Client: The target is a bacterial four helix bundle protein, or possibly one domain of it.

Its sequence: MDFRDLDVWNLSMDLVEDVYKVTKALPKSEMFGLIDQMRRASISIPSNIAEGNGRQHSREYINFLYIALGSLLELITQTELARRLDYISSEQSLLITEKCTTINKMLRALIRAIKKDRVR

The starting minibinder, 89 residues long: MDKRDREILATVLKAAKKVFVDGDDDDSFDDDDDIDDIYNVLYFALRRFFGDEEAEFEAREFERKVRENARNGKSPREIFEALIREVLR

This is the structural model for those sequences.
């Protein structure tokens, strides 16, 4: 199955676009701090979904999905930090967190499905 | 751990609560598999804010506490809320 056919991969690509838009609001002094960190975390999500999808073994696939979820947590944390520092508005934060919530549900459902095939 | 590190840790744990508790209709952990997911995901998140050794230590300590509280019948929400308060104390 091609990872480009996965709804979660496509939605995570949209999330990357949103993060790039939102991080334009951060001050230039954060170019190598929060801006860079948020953008890297967002890119890591679809990257690890794609990498895991190409693996033959379920354990490897799940491990890449754990990394993607870890990057999702990282991004949520960084978005909250940016909001607390008044770098972004609550509306901008919501733009990111709405997609994060949907991606989270999809990734967790995918992990559960893979575990059902693996355990038995 | 200083105050700033505790605040970062608590923020990561609040994000983990959104991932594992707030986004799920289930009020109980589905056994060891759910808790293994928490350790793994938390480790990968924490290593972005702390060194590998500290991230592993905090993820394992959180996992251990989650297992203890789950054995005592506490819900995932009760556990995360209590442990986050503990970090901020």
């Amino acid at each position: 199955m091609d990872f480009r056919d996965l709804d979660v991969w496509n939605l995570s690509m949209d999330l990357v676009e949103d993060v790039y838009k939102v991080t334009k609001a951060l001050p230039k002094s954060e170019m190598f701090g929060l801006i860079d960190q948020m953008r890297r975390a967002s890119i890591s999500i679809p990257s690890n979904i794609a990498e895991g999808n190409g693996r033959q073994h379920s354990r490897e696939y799940i491990n890449f999905l754990y990394i993607a979820l870890g990057s999702l947590l990282e991004l949520i944390t960084q978005t909250e930090l940016a909001r607390r520092l008044d770098y972004i508005s609550s509306e901008q934060s919501l733009l990111i967190t709405e997609k994060c919530t949907t991606i989270n549900k999809m990734l967790r459902a995918l992990i559960r499905a893979i575990k059902k095939d693996r355990v038995r | 751990m200083d105050k700033r590190d505790r605040e970062i840790l608590a923020t990561v744990l609040k994000a983990a609560k959104k991932v594992f508790v707030d986004g799920d209709d289930d009020d109980s952990f589905d056994d060891d598999d759910d808790i293994d997911d928490i350790y793994n995901v938390l480790y990968f998140a924490l290593r972005r804010f702390f060194g590998d050794e500290e991230a592993e230590f905090e993820a394992r300590e959180f996992e251990r506490k989650v297992r203890e509280n789950a054995r005592n019948g506490k819900s995932p929400r009760e556990i995360f809320e209590a442990l986050i308060r503990e970090v901020l104390r």

Where does the binder sit?

Consultant: Its first two helices cover a largely hydrophobic patch formed by target Y66, L69, G70, L73, I76 and T77, bordered by charged residues including E74, R108 and K115. All structures and binding outcomes here are computed, and none has been checked by experiment.

Client: With the start as the baseline, what do A15I and V41L do?

Consultant: Predicted binding is far weaker. Binder A15 in helix 1 rests against target I76, and V41 in helix 2 against target Y66, L69 and L73. The mutant cannot be placed reliably, so crowding by the larger side chains is only an inference.

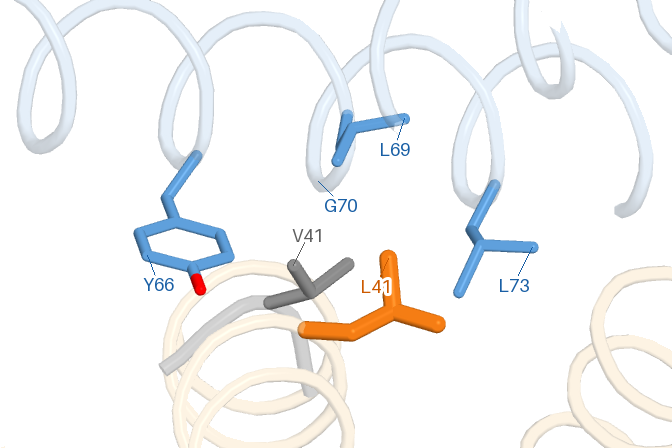
V41L is shown with the old side chain gray, the new one orange, and target Y66, L69, G70 and L73 blue. These views use one predicted model apiece and draw its polar contacts as dashes; the text counts only contacts that most of the models share.

Client: What about V19Y with D37E?

Consultant: Predicted binding is about the same, so the baseline stays. In helix 1, Y19 trades target L73 for L69 and R108 and loses a backbone hydrogen bond to N104. In helix 2, E37 keeps the salt bridge to target K115 but not the hydrogen bond to Y66. Gains and losses may cancel.

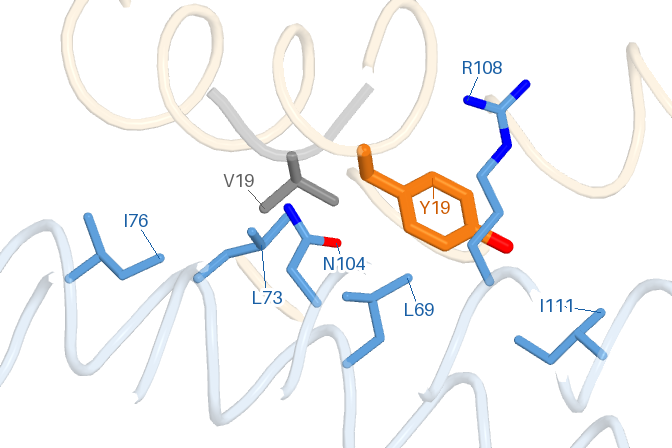
V19Y is shown near target L69, L73, N104 and R108.

Client: And T11W with A15Y?

Consultant: These are expected to hurt badly. In helix 1, W11 keeps target T77 and exchanges E80 for L81 and R84, while Y15 touches target E80 as well as I76. Both rings find contacts, but their bulk may keep the helix from seating well.

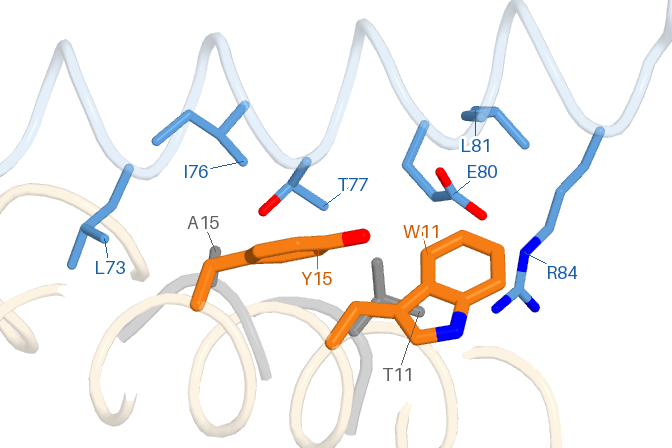
T11W and A15Y are shown with target I76, T77, E80, L81 and R84.

Client: How do A15R and D24T fare?

Consultant: Much weaker binding is predicted, with no dependable model of the complex. Arginine puts a long, charged side chain where alanine meets target I76, and threonine cannot make the salt bridge from binder loop residue D24 to target R108. Either could be responsible.

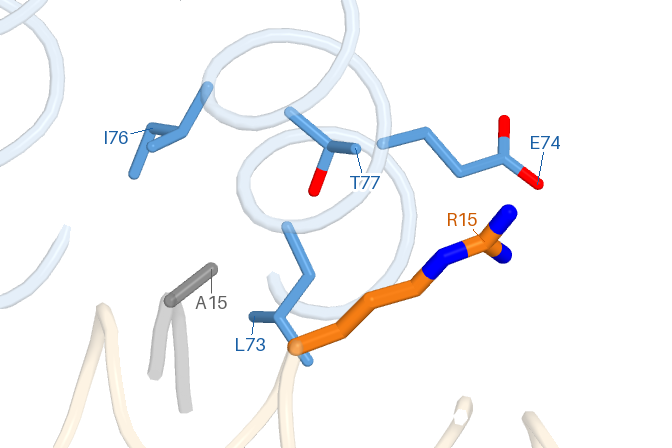
A15R is shown beside target L73, E74, I76 and T77.

Client: What of D37E with A45P?

Consultant: Predicted binding drops sharply. Binder E37 still touches target Y66 but loses the hydrogen bond and the K115 salt bridge. Binder position 45 shifts from target G70 and L73 to L73 and E74. Since D37E is tolerated alongside V19Y, proline distorting helix 2 is the likelier cause.

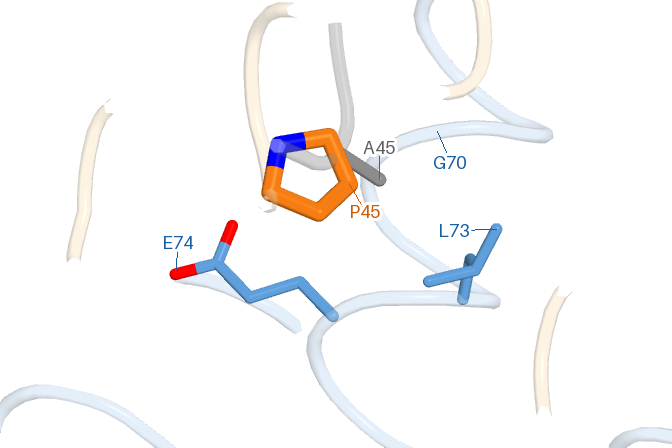
A45P is shown opposite target G70, L73 and E74.

Client: What does D36E do alone?

Consultant: Predicted binding is stronger, and this becomes the baseline. D36 in helix 2 has no lasting target contact, whereas E36 forms a salt bridge with target K115. The extra methylene probably brings the charge within reach.

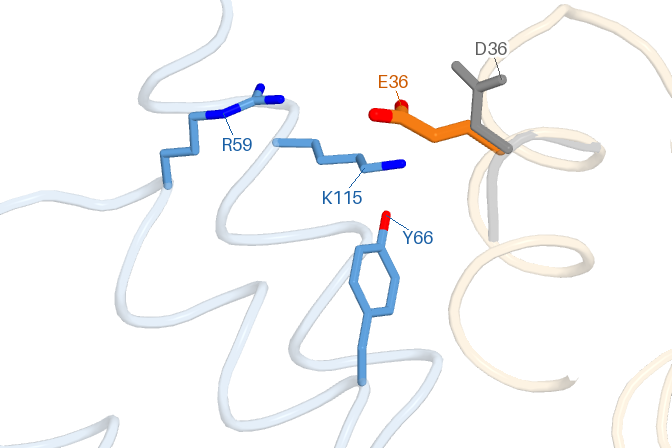
D36E is shown with target Y66 and K115.

Client: And D24E, E36L, N40A and F44L together?

Consultant: They are expected to hurt. Binder L36 gives up the salt bridge to target K115, and E24 pairs with target R112 instead of R108. Binder A40 and L44 still touch target Y66, and L44 keeps I67. The lost K115 pairing is a plausible cause, though it is not isolated.

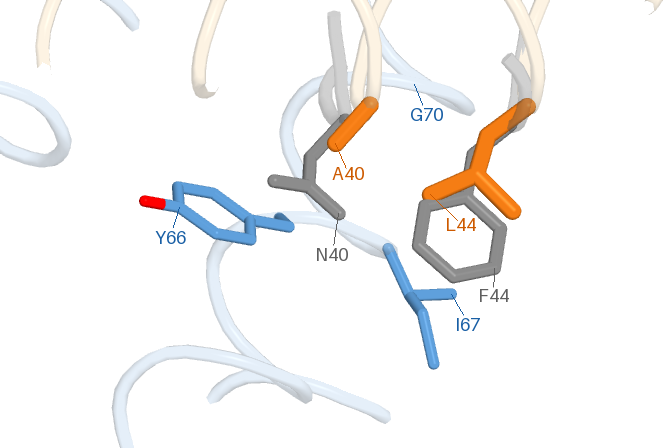
F44L and N40A are shown near target Y66, I67 and G70.

Client: What happens with A15V and E36D?

Consultant: Predicted binding weakens. Returning to D36 removes the salt bridge to target K115. Binder V15 adds target T77 to L73 and I76, but binder T11 and V12 lose their hold on T77, suggesting that valine displaces its neighbors.

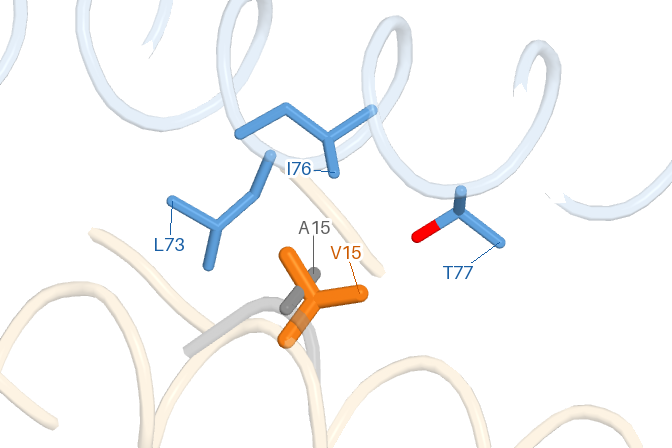
A15V is shown against target L73, I76 and T77.

Client: How about K18L and F44Y?

Consultant: This pair is expected to help, and both are carried forward. In helix 1, K18 only grazes target I76 and N104, while L18 settles against I76. In helix 2, Y44 preserves the ring's contacts with target Y66 and I67 and adds a hydrogen bond to N63. Either mutation may contribute.

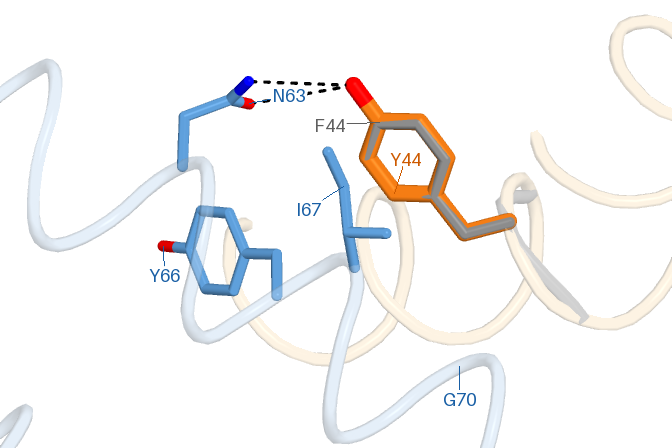
F44Y is shown with target N63, Y66 and I67.

Client: What does V19A do?

Consultant: Predicted binding is essentially unchanged, and the baseline keeps valine. Alanine loses target L73 and the backbone hydrogen bond to R108, but retains the one to N104. The larger side chain appears dispensable.

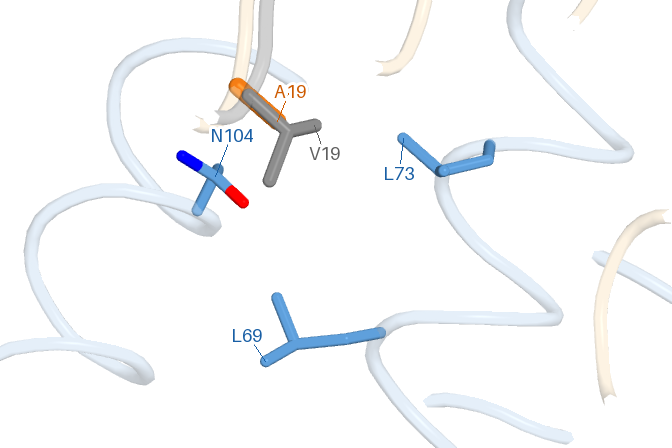
V19A is shown beside target L69, L73 and N104.

Client: And K14Q with N40D?

Consultant: The prediction is weaker binding. Q14 removes a positive charge near target R84, which ought to be favorable, and D40 still touches target Y66. However, binder E36 loses target K115, and V41 loses target Y66. Another acid near binder E36 and D37 may unsettle that stretch, but the two mutations are not separated.

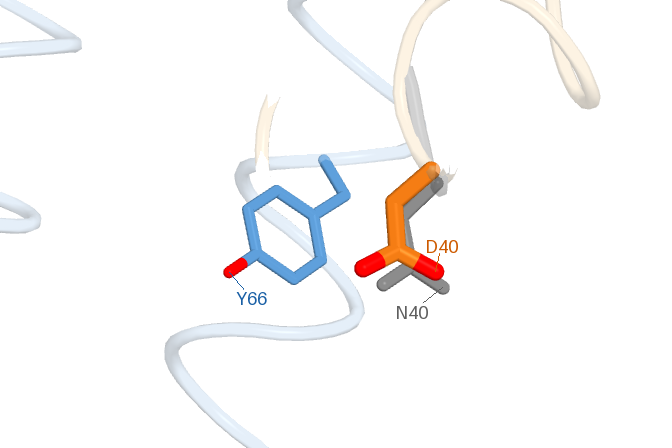
N40D is shown next to target Y66.

Client: What about F20L and D37N?

Consultant: They are expected to hurt greatly. In helix 1, F20 lies against target R108, whereas L20 offers it only a backbone hydrogen bond. Neutral N37 loses the salt bridge to target K115 and the hydrogen bond to Y66, and binder E36 loses K115 too. Both the ring and the charge may matter.

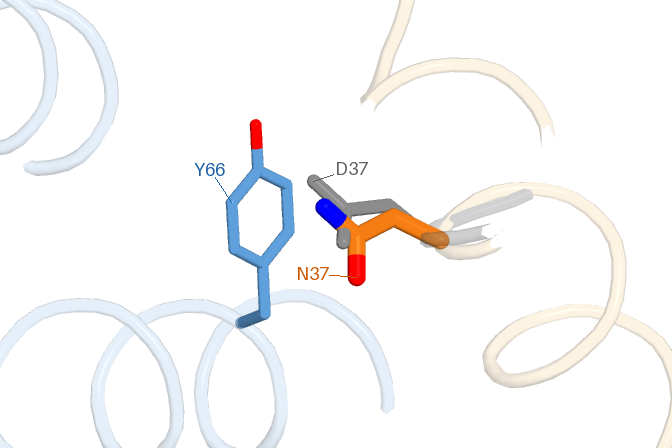
D37N is shown by target Y66, with the old binder overlaid on the new pose.

Client: How do A45L and R48H turn out?

Consultant: Predicted binding is far weaker, and no trustworthy arrangement emerges. Binder A45 fits against target G70 and L73, where leucine probably lacks room. Histidine is also unlikely to keep the salt bridge from R48, in helix 2, to target E74.

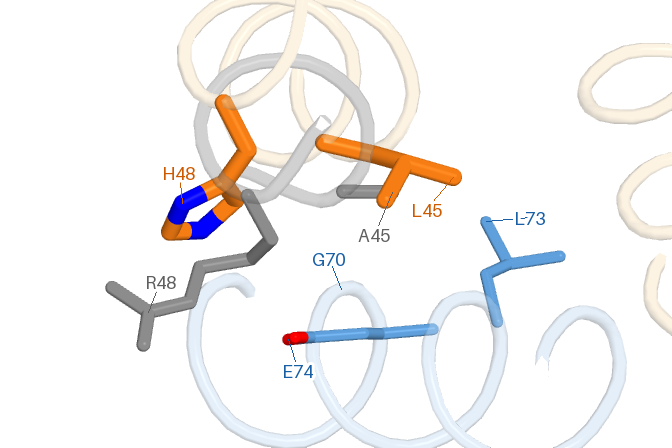
A45L and R48H are shown facing target G70, L73 and E74.

Client: And V19A with R48G?

Consultant: Stronger binding is predicted, making this the baseline. Binder A19 drops target L73 but keeps backbone hydrogen bonds to N104 and R108. G48 loses the salt bridge and scarcely reaches target E74. Since V19A alone is neutral, the gain points to R48G, at least alongside A19, though the contacts do not explain it.

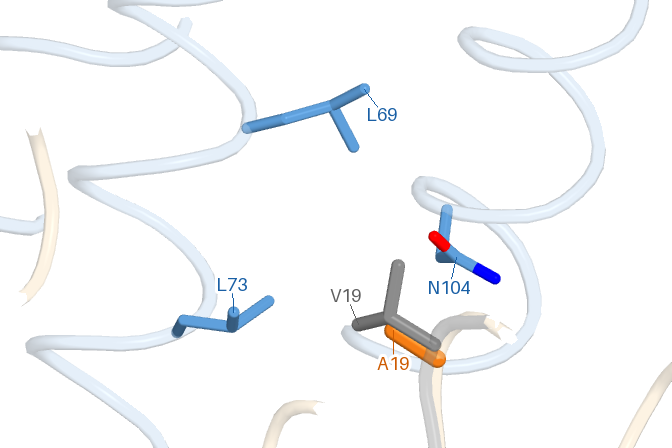
V19A is shown with target L69, L73 and N104.

Client: What do T11L, D27F, V41A and E61D do?

Consultant: Together they are expected to help, and all join the baseline. Binder L11 keeps target T77 and swaps E80 for hydrophobic L81. Loop position 27, previously unengaged, now lays a ring against target R108. Binder A41 keeps target L69 and L73 but releases Y66, while position 61 in helix 3 stays out of contact.

Elsewhere, binder F20 gains target L73, L18 moves from target I76 to T101, and D37 loses target K115. The hydrophobic face may fit better, but no single mutation can take the credit.

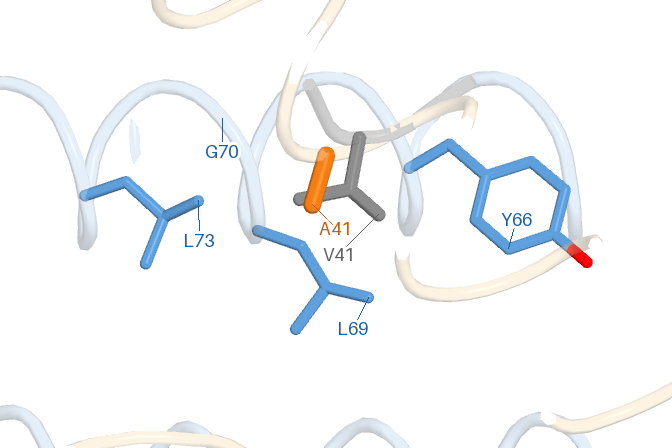
V41A is shown among target Y66, L69, G70 and L73.

Client: What about F20Y, D24E, D37K and A41L?

Consultant: Predicted binding falls steeply. In this baseline, binder D37 forms salt bridges with target R108 and R112; K37 loses them and sits near the similarly charged K115. Binder E24 also loses target R108. Y20 gains a hydrogen bond to target N104 but leaves L73, and L41 still touches target L69 and L73. Disrupted charge pairing is a likely contributor.

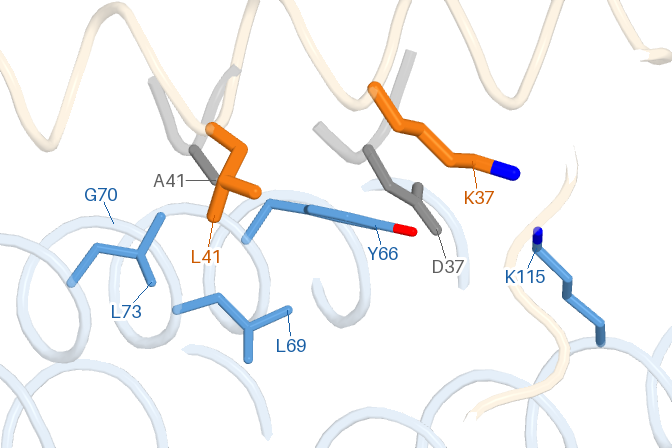
D37K and A41L are shown near target Y66, L69, L73 and K115, with the old binder overlaid on the new pose.

Client: And D24E, E36M, A41W and A45T?

Consultant: These are expected to hurt severely, leaving the binder's position uncertain. Methionine cannot form the salt bridge to target K115, and E24 may disturb the one to R108. Tryptophan and threonine probably crowd target L69, G70 and L73, where the alanines fit.

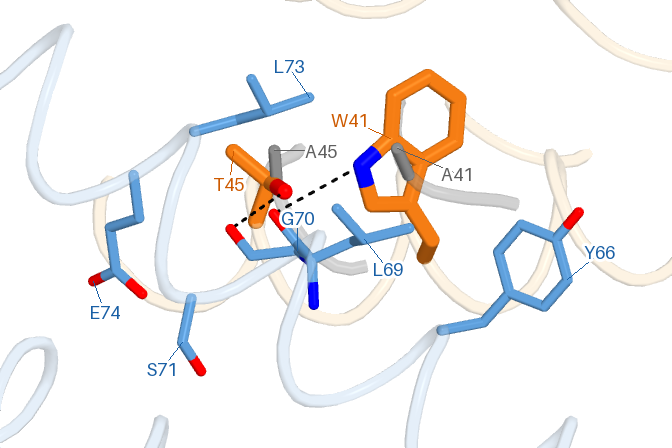
A41W and A45T are shown against target Y66, L69, G70 and L73.

Client: Which design is best overall?

Consultant: The one carrying T11L, K18L, V19A, D27F, D36E, V41A, F44Y, R48G and E61D. Its predicted binding is far stronger than the start's, and its interface is modelled with confidence.

Its sequence: MDKRDREILALVLKAAKLAFVDGDDDFSFDDDDDIEDIYNALYYALRGFFGDEEAEFEARDFERKVRENARNGKSPREIFEALIREVLR

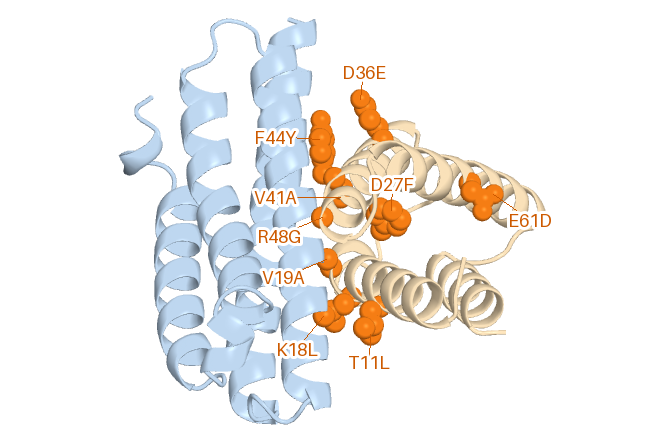
The whole final complex shows the target in pale blue, the binder in pale orange, and side chains that differ from the start as orange spheres.

Client: So what does this target want from a binder?

Consultant: The predictions favor small side chains at binder 15, 41 and 45, against the patch around target G70 and L73. Around them they favor larger hydrophobic groups: binder L11 by target L81, L18 by T101, F20 and F27 on R108, and Y44 on Y66 and I67 with a hydrogen bond to N63. They also favor acids, with binder D24, E36 and D37 facing target R108, R112 and K115. Binder 19 can be small, and 48 needs no salt bridge.

They argue against bulk at binder 15, 41 or 45, proline at 45, and removing the negative charge at 36 or 37. Most of this rests on combined mutations, so the clearest single lesson is the predicted benefit of glutamate at 36.